The target is a transposase InsH N-terminal domain-containing protein from Dyadobacter frigoris, possibly just one domain of it.

Target sequence: MKMQLFETLRIKFAQSDWSRNPEFGLLDTLLESHPELIRIVESDVLKGSKSSLFGRKDMPSVEQIVRSALYKELKGLDYRGLEYAQEDSRICEQFVKIDPLRPYSFQVFQKYISKITSENLEKLLVAINKIAIPEGLEDIE

Starting binder: SREELRILLRNILQAYYAYYRLASDGPGGPDDDVIEEIKEAFKELKEELEEFERRRRRRDDDDD

The two are predicted to dock like this:
Amino acid sequence: MKMQLFETLRIKFAQSDWSRNPEFGLLDTLLESHPELIRIVESDVLKGSKSSLFGRKDMPSVEQIVRSALYKELKGLDYRGLEYAQEDSRICEQFVKIDPLRPYSFQVFQKYISKITSENLEKLLVAINKIAIPEGLEDIE
Amino acid sequence: SREELRILLRNILQAYYAYYRLASDGPGGPDDDVIEEIKEAFKELKEELEEFERRRRRRDDDDD
């Protein structure tokens, strides 16, 4: 593991929400340091949308959609469970980057997460797995 | 399958956290047996990911 990554993790795990949820702390760190990961599924999320990234609409950002898909996948939630978690779980709020005063409905999550094709979600998961296996395996020896 | 990748990711993140804790514990360090267990876990996880990709790559080659 690179020293720069360790320094980032030290700062993050000084916060109790992340240190009590280390898998999401690590995943958050990998996503922040590897912005290309979100782009793997960006075209799926934006397909058929005109001004889909923002505006005054109740649409999540591409980043929020991808992070919510990952959170849902790793927690084994259905869309109603995800809706509940964003309101009940501080780690869900932080990882998905939810505004707790303006939560999304399960229908909004379902609408945008379901746009991600199975093929591209697999590509995303493979890419995350590759990055998460550190070059620093040799350093452990 | 997607469930296979999900399980693999969870296992990798858990191994990564264990490695982080070893590197962050400061003086005294962990037992050599614990270090070897973590190295073996990453080796196995890397092999699983490579096997998954070989299966996927074979499917792609057959489409030529």
């Amino acid at each position: 593991m690179k020293m720069q990554l360790f320094e980032t993790l030290r700062i993050k795990f000084a916060q109790s929400d992340w240190s009590r949820n280390p898998e999401f702390g690590l995943l958050d760190t990998l996503l922040e340091s590897h912005p290309e990961l979100i782009r793997i599924v960006e075209s799926d999320v934006l397909k058929g949308s005109k001004s889909s990234l923002f505006g005054r609409k109740d649409m999540p950002s591409v980043e929020q959609i991808v992070r919510s898909a990952l959170y849902k996948e790793l927690k084994g939630l259905d869309y109603r469970g995800l809706e509940y978690a964003q309101e009940d779980s501080r780690i869900c709020e932080q990882f998905v980057k939810i505004d707790p005063l303006r939560p999304y409905s399960f229908q909004v999550f379902q609408k945008y997460i379901s746009k991600i094709t199975s093929e591209n979600l697999e590509k995303l998961l493979v890419a995350i797995n590759k990055i998460a296996i550190p070059e620093g395996l040799e350093d452990i020896e | 399958s997607r469930e296979e990748l999900r399980i693999l990711l969870r296992n990798i993140l858990q191994a990564y956290y264990a490695y982080y804790r070893l590197a962050s514990d400061g003086p005294g360090g962990p037992d050599d047996d614990v270090i070897e267990e973590i190295k073996e876990a990453f080796k196995e996880l890397k092999e699983e990911l490579e096997e998954f990709e070989r299966r996927r790559r074979r499917r792609d080659d057959d489409d030529d």

The site is mostly helical. Target residues Phe6, Leu9, Leu26, Leu74, Leu125, Ile133 and Ile140 offer hydrophobic surface, while Glu73, Glu122, Asn129, Lys130 and Asp139 offer polar partners. The 64-residue minibinder meets it with two helices.

All structures and binding outcomes here are computational estimates, and none has been measured. Mutations are always in the binder, and the residues it contacts are the target's. Each round is compared with the current lead, initially the starting binder.

## Round 1: Leu13Met, Ile35Arg

Binder Leu13 rests against target Glu23, and Ile35 grazes Ile140. The predicted effect is negative. Met13 adds Leu26 and Leu27, and Arg35 hydrogen-bonds to the Ile140 backbone. Losses elsewhere, including binder Gln14's hydrogen bond to Glu23, may outweigh these gains.

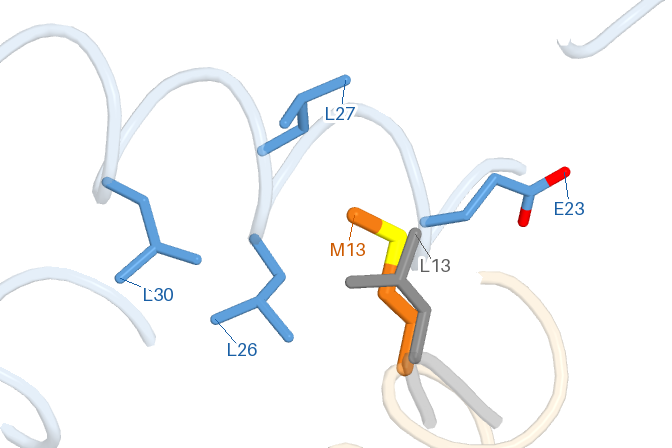
Leu13Met near target Glu23, Leu26 and Leu27, with the old side chain gray, the new one orange and target residues blue. Only one of the repeated predictions is pictured each time, with dashes for its possible hydrogen bonds; the description keeps to bonds found in a majority of the models.

## Round 2: Ser1Asn, Ala23Phe

Ser1 skims target Glu122, and Ala23 lies against Phe6. The predicted effect is neutral, so the current lead stays. Asn1 finds no stable partner, and the larger Phe23 still meets only Phe6.

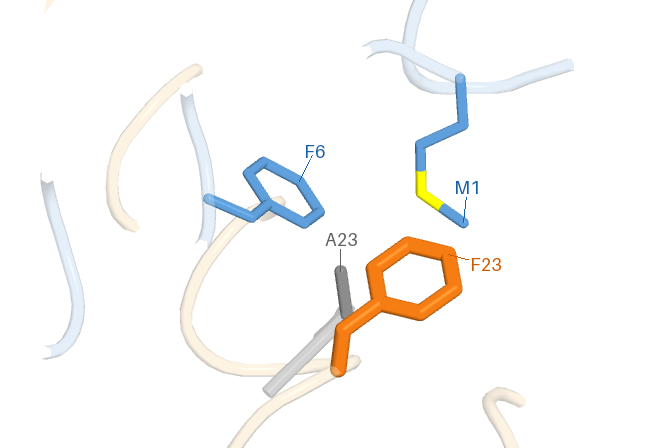
Ala23Phe beside target Met1 and Phe6.

## Round 3: Arg2Val, Ile35Arg, Phe42Leu

Arg2 forms a salt bridge with target Glu73 and touches Leu121 and Leu125. Ile35 grazes Ile140, and Phe42 meets Leu137. Together the mutations have a negative predicted effect. Val2 keeps only Leu121, and binder Leu9 loses Leu74, which Arg35 against Ile140 and Leu42 against Gly136 and Leu137 apparently do not offset.

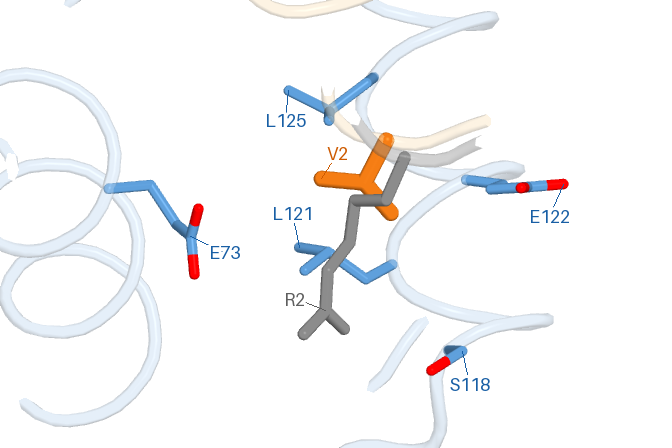
Arg2Val among target Glu73, Leu121 and Leu125.

## Round 4: Arg2Lys, Leu5Ser, Arg10Leu, Lys39Glu

Binder Arg2 pairs with Glu73, binder Leu5 covers Glu122, Leu125 and Val126, and binder Arg10 and Lys39 hydrogen-bond to the backbones of Leu74 and Ile140, respectively. The predicted effect is negative. The binder cannot be placed reliably, so contacts offer no explanation.

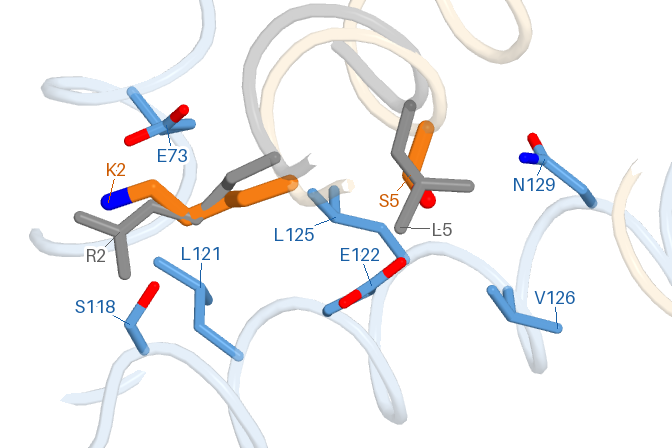
Arg2Lys and Leu5Ser with target Glu73, Glu122 and Leu125.

## Round 5: Arg2Lys, Leu8Pro, Leu9Glu, Tyr20Leu

Binder Arg2 pairs with Glu73, Leu8 touches Asn129, and binder Leu9 sits among Leu74, Ile128 and Asn129. Tyr20 meets target Leu9 and Phe13. This set is strongly negative in its predicted effect. The modelled placement is uncertain, but proline within a helix and a charge facing hydrophobic residues are plausible liabilities.

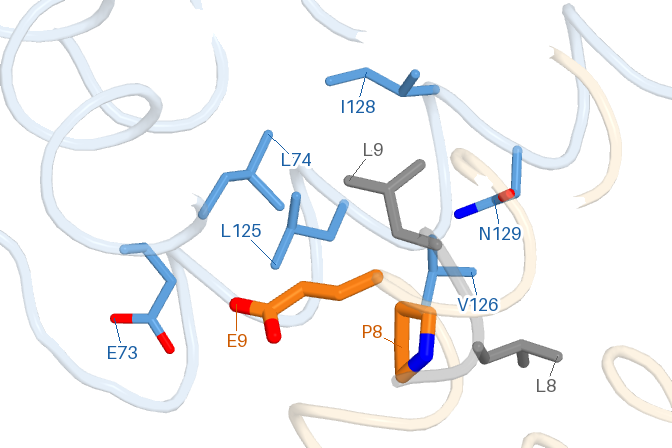
Leu9Glu and Leu8Pro with target Leu74, Ile128 and Asn129.

## Round 6: Leu5Ala, Arg10Gln, Ile38Val, Arg56Met

Binder Leu5 covers Glu122, Leu125 and Val126, and binder Arg10 bonds to the Leu74 backbone. Ile38 has no consistent partner, while Arg56 brushes Glu119, Lys123 and Val126. The predicted effect is positive, and all four enter the current lead.

Ala5 keeps Leu125 and gains a backbone hydrogen bond to Asn129. Gln10 retains the Leu74 bond and also rests against that residue, while Val38 and Met56 make only glancing contacts. A smaller residue 5 may let the helix settle closer, though no mutation is isolated.

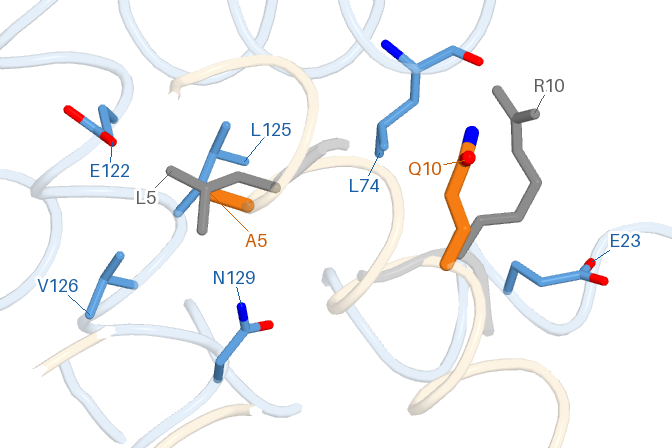
Leu5Ala and Arg10Gln with target Leu74, Leu125 and Asn129.

## Round 7: Leu49Ile, Glu53Gln, Met56Phe

Leu49 touches target Asn129, Lys130 and Ile133, Glu53 pairs with Lys130, and Met56 skims Val126. The predicted effect comes out negative. Phe56 reaches Glu122, but Ile49 loses Lys130 and neutral Gln53 cannot form the salt bridge. A looser hold on Lys130 may be responsible.

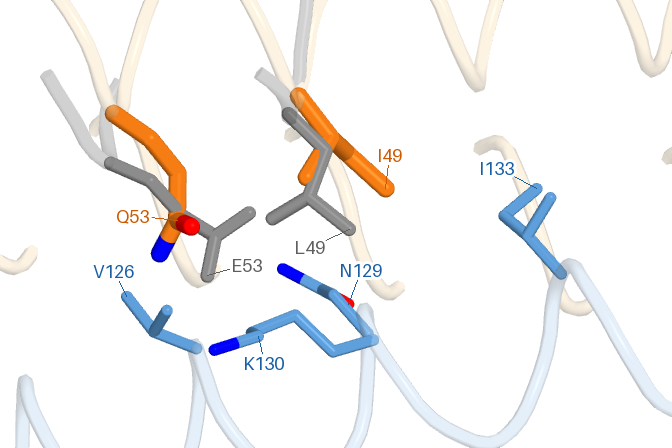
Leu49Ile and Glu53Gln near target Asn129, Lys130 and Ile133.

## Round 8: Ser1His, Arg2Tyr, Ile12Gln, Arg59Tyr

Ser1 hydrogen-bonds to target Glu122, Arg2 and Arg59 form salt bridges with Glu73 and Glu122, and Ile12 contacts Asn129, Ala132 and Ile133. A large negative effect is predicted. No dependable arrangement emerges, though removing both arginines plausibly spoils the match to this acidic patch.

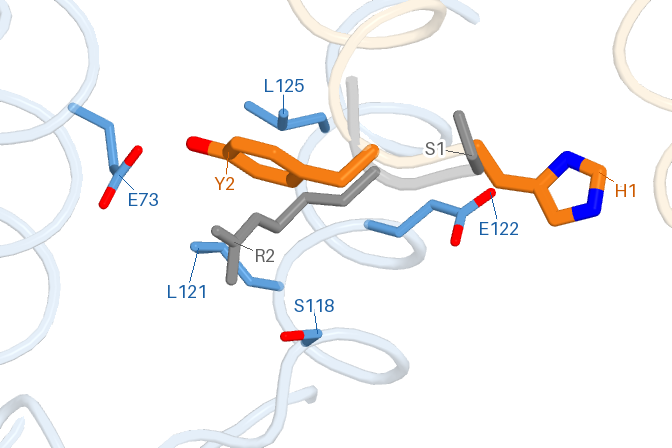
Arg2Tyr and Ser1His with target Glu73, Ser118 and Glu122.

## Round 9: Arg6Tyr, Leu9Phe, Ile12Ala, Lys39Met

Binder Arg6 pairs with Glu73, and binder Leu9 touches Ile128. Ile12 spans Asn129, Ala132 and Ile133, and Lys39 meets Ile140 and Glu141. The predicted effect is strongly negative. Phe9 adds Leu27, Leu74 and Leu125, and Met39 reaches Leu137, but Tyr6 forfeits the salt bridge and Ala12 keeps only Ile133. Binder Gln10 and Tyr16 lose bonds to the target backbone, suggesting that the new rings displace the helix.

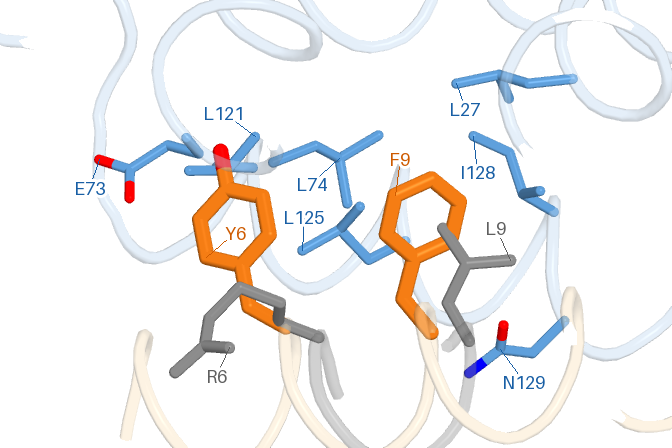
Leu9Phe and Arg6Tyr among target Leu27, Glu73, Leu74 and Leu125.

## Round 10: Gln10Ile, Phe42Met, Leu49Gln

Gln10 bonds to the target's Leu74 backbone, Phe42 covers Ile133, Gly136, Leu137 and Ile140, and Leu49 meets Asn129, Lys130 and Ile133. Here the predicted effect is negative. The Ile10 side chain cannot hydrogen-bond, and Met42 retains only Leu137. These losses probably outweigh Gln49's new bond to the Val126 backbone.

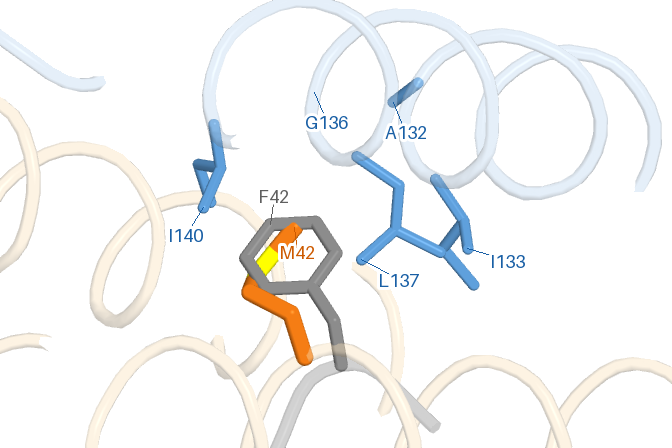
Phe42Met with target Ile133, Gly136, Leu137 and Ile140.

## Round 11: Tyr17Val, Ala23Arg, Ile35Arg

Tyr17 leans on target Phe13 and Pro22, Ala23 touches Phe6, and Ile35 grazes Ile140. With a positive predicted effect, this variant becomes the current lead. Val17 meets Pro22 and Glu23, Arg35 lies against Ile140, and Arg23 keeps Phe6 while forming a salt bridge with Asp139. That bridge may contribute, since arginine offers both a hydrocarbon stem and a charged tip. Ile35Arg also appears in two negative rounds, so its role is unclear.

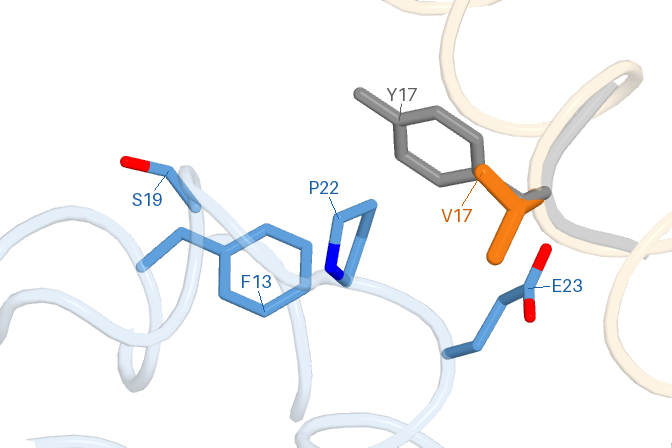
Tyr17Val near target Phe13, Pro22 and Glu23.

## Round 12: Ala5Leu, Phe42Pro, Leu45Trp, Leu49Lys

Ala5 contacts target Leu125 and Asn129. Phe42, Leu49 and, marginally, Leu45 gather around Ile133. The predicted effect is large and negative, with no trustworthy binding geometry. Proline probably disrupts the second helix, and added bulk and charge may disturb its hydrophobic face.

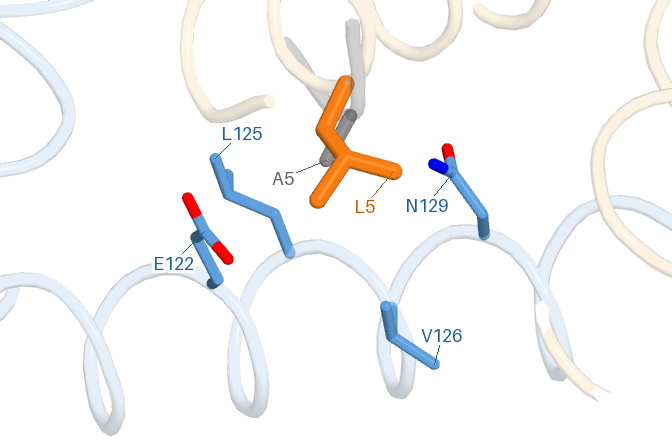
Ala5Leu with target Leu125, Val126 and Asn129.

## Round 13: Ile12Val, Tyr16Ala

Ile12 touches target Asn129 and Ile133. Tyr16 nestles among target Leu5, Leu9, Leu26 and Gly136, hydrogen-bonding to Asp139 and the Phe6 backbone. Shortening both has a negative predicted effect. Val12 keeps only Ile133 and Ala16 touches only Phe6, likely leaving the tyrosine's pocket underfilled.

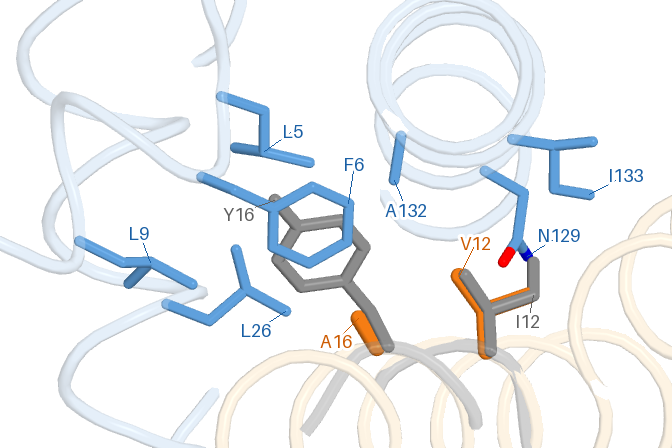
Tyr16Ala and Ile12Val with target Phe6, Leu9, Leu26 and Ile133.

## Round 14: Ile12Thr, Phe52Leu

Ile12 lies against target Asn129 and Ile133, and Phe52 against Glu122 and Val126. The predicted effect is positive, and both join the current lead. Thr12 hydrogen-bonds to Asn129 and touches Ala132 and Ile133, while Leu52 keeps Val126. Threonine's hydroxyl and methyl seem to suit this mixed surface, although Leu52 may share the credit.

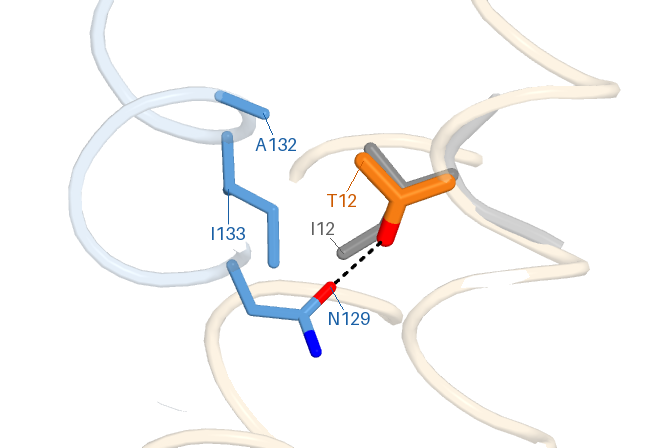
Ile12Thr beside target Asn129, Ala132 and Ile133.

## Round 15: Leu13Ala, Tyr19Gln, Arg23His, Arg59Tyr

Leu13 meets target Glu23 and Leu26, Tyr19 bonds to the Asp139 backbone, and Arg23 and Arg59 pair with Asp139 and Glu122. A negative effect is predicted. Ala13 trades Leu26 for Pro22, Gln19 and His23 both touch Phe6, and Tyr59 disengages. Losing the links to Asp139 and Glu122 is a likely cause.

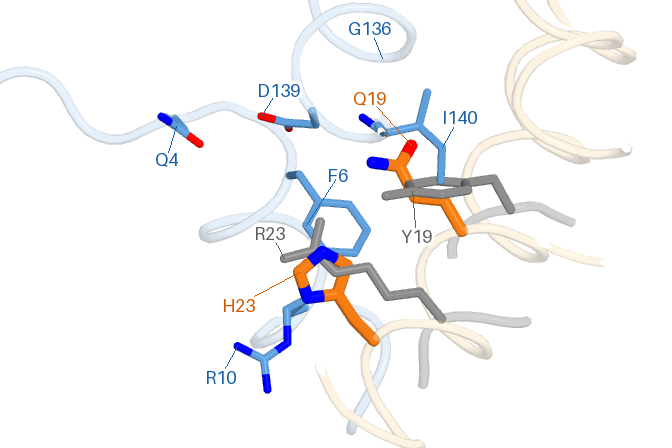
Tyr19Gln and Arg23His near target Phe6, Arg10, Asp139 and Ile140.

## Round 16: Arg2Gly, Ala5Met, Tyr20Leu, Arg23Lys

Arg2 and Arg23 pair with target Glu73 and Asp139, and Ala5 touches Leu125. Tyr20 covers target Phe6, Leu9, Arg10 and Phe13. The predicted effect is sharply negative. Lys23 preserves its bridge and Met5 adds Val126, but Gly2 contacts only Glu122 and Leu20 loses target Arg10 and Phe13. Reduced contact at both ends of the first helix may explain the drop.

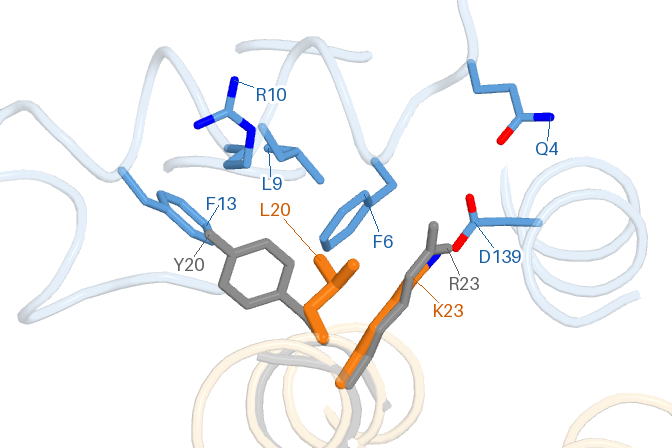
Tyr20Leu and Arg23Lys with target Phe6, Phe13 and Asp139.

## Round 17: Arg21Gln, Arg23Pro, Glu53Gly, Met56Glu

Arg21 brushes target Pro22, Arg23 and Glu53 pair with Asp139 and Lys130, and Met56 meets Glu122, Lys123 and Val126. The combination has a strongly negative predicted effect. None of the replacements holds a lasting contact. Beyond the lost salt bridges, proline and glycine may destabilize the helices.

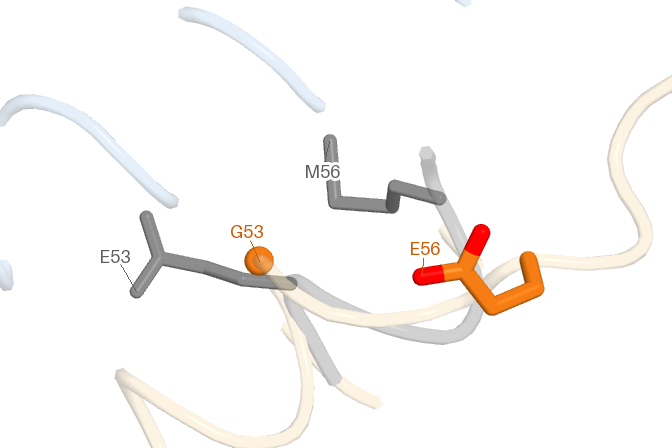
Met56Glu and Glu53Gly, with the old binder overlaid on the new pose and no target residue close enough to draw.

## Round 18: Arg2Val, Leu13Met, Tyr16Leu

Arg2 pairs with target Glu73, Leu13 meets Glu23 and Leu26, and Tyr16 fills its pocket, bonding to Phe6 and Asp139. The predicted effect is neutral, and the current lead stands. The salt bridge and both tyrosine bonds disappear, but Val2 still touches Glu73, Leu121 and Glu122. Met13 adds Leu27 and Leu74, and Leu16 meets Phe6, Leu26 and Ala132, so hydrophobic contact may compensate.

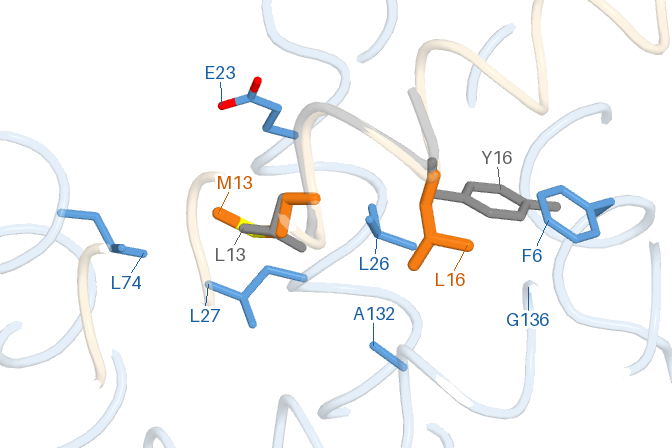
Tyr16Leu and Leu13Met among target Phe6, Leu26, Leu27 and Leu74.

## The resulting design

The best design comes from round 14 and includes the mutations of rounds 6 and 11. Its predicted binding is far better than the starting binder's, and its interface is modelled with confidence.

Final sequence: SREEARILLQNTLQAYVAYYRLRSDGPGGPDDDVREEVKEAFKELKEELEELERRMRRRDDDDD

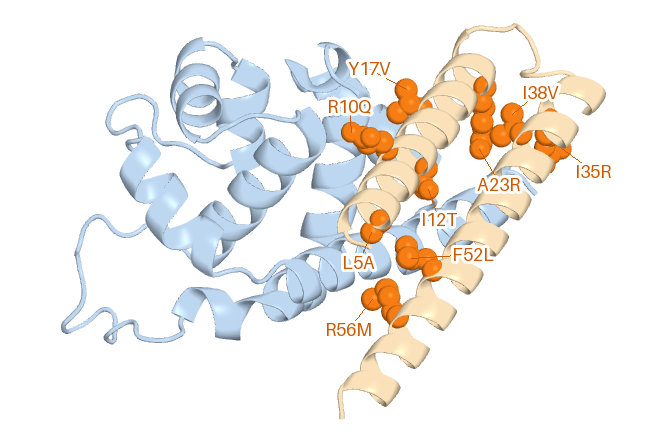
The final complex, with the target pale blue, the binder pale orange and side chains that differ from the start as orange spheres.

Because every round combines mutations, preferences at single positions are inferences. On the binder's first helix, the predictions favor small Ala5, aliphatic Leu9 and Val17, and hydrogen-bonding Gln10 and Thr12 facing target Leu74 and Asn129. They favor substantial side chains at 13, 16, 19 and 20, with leucine at 13 and tyrosines at the rest, although Met13 and Leu16 are tolerated together with Val2. On the second helix, hydrophobic Phe42 and Leu49 carry the contact around target Ile133.

Around this core, the predictions favor complementary charges: binder Arg6 with target Glu73, Arg23 with Asp139, Glu53 with Lys130 and Arg59 with Glu122. Binder Arg2 also pairs with Glu73 but is replaceable in one combination. They disfavor designs that put proline or glycine in the helices, introduce charge at 9 or 49, crowd 6 and 9 with rings, shrink 16 to alanine, or remove several salt bridges at once.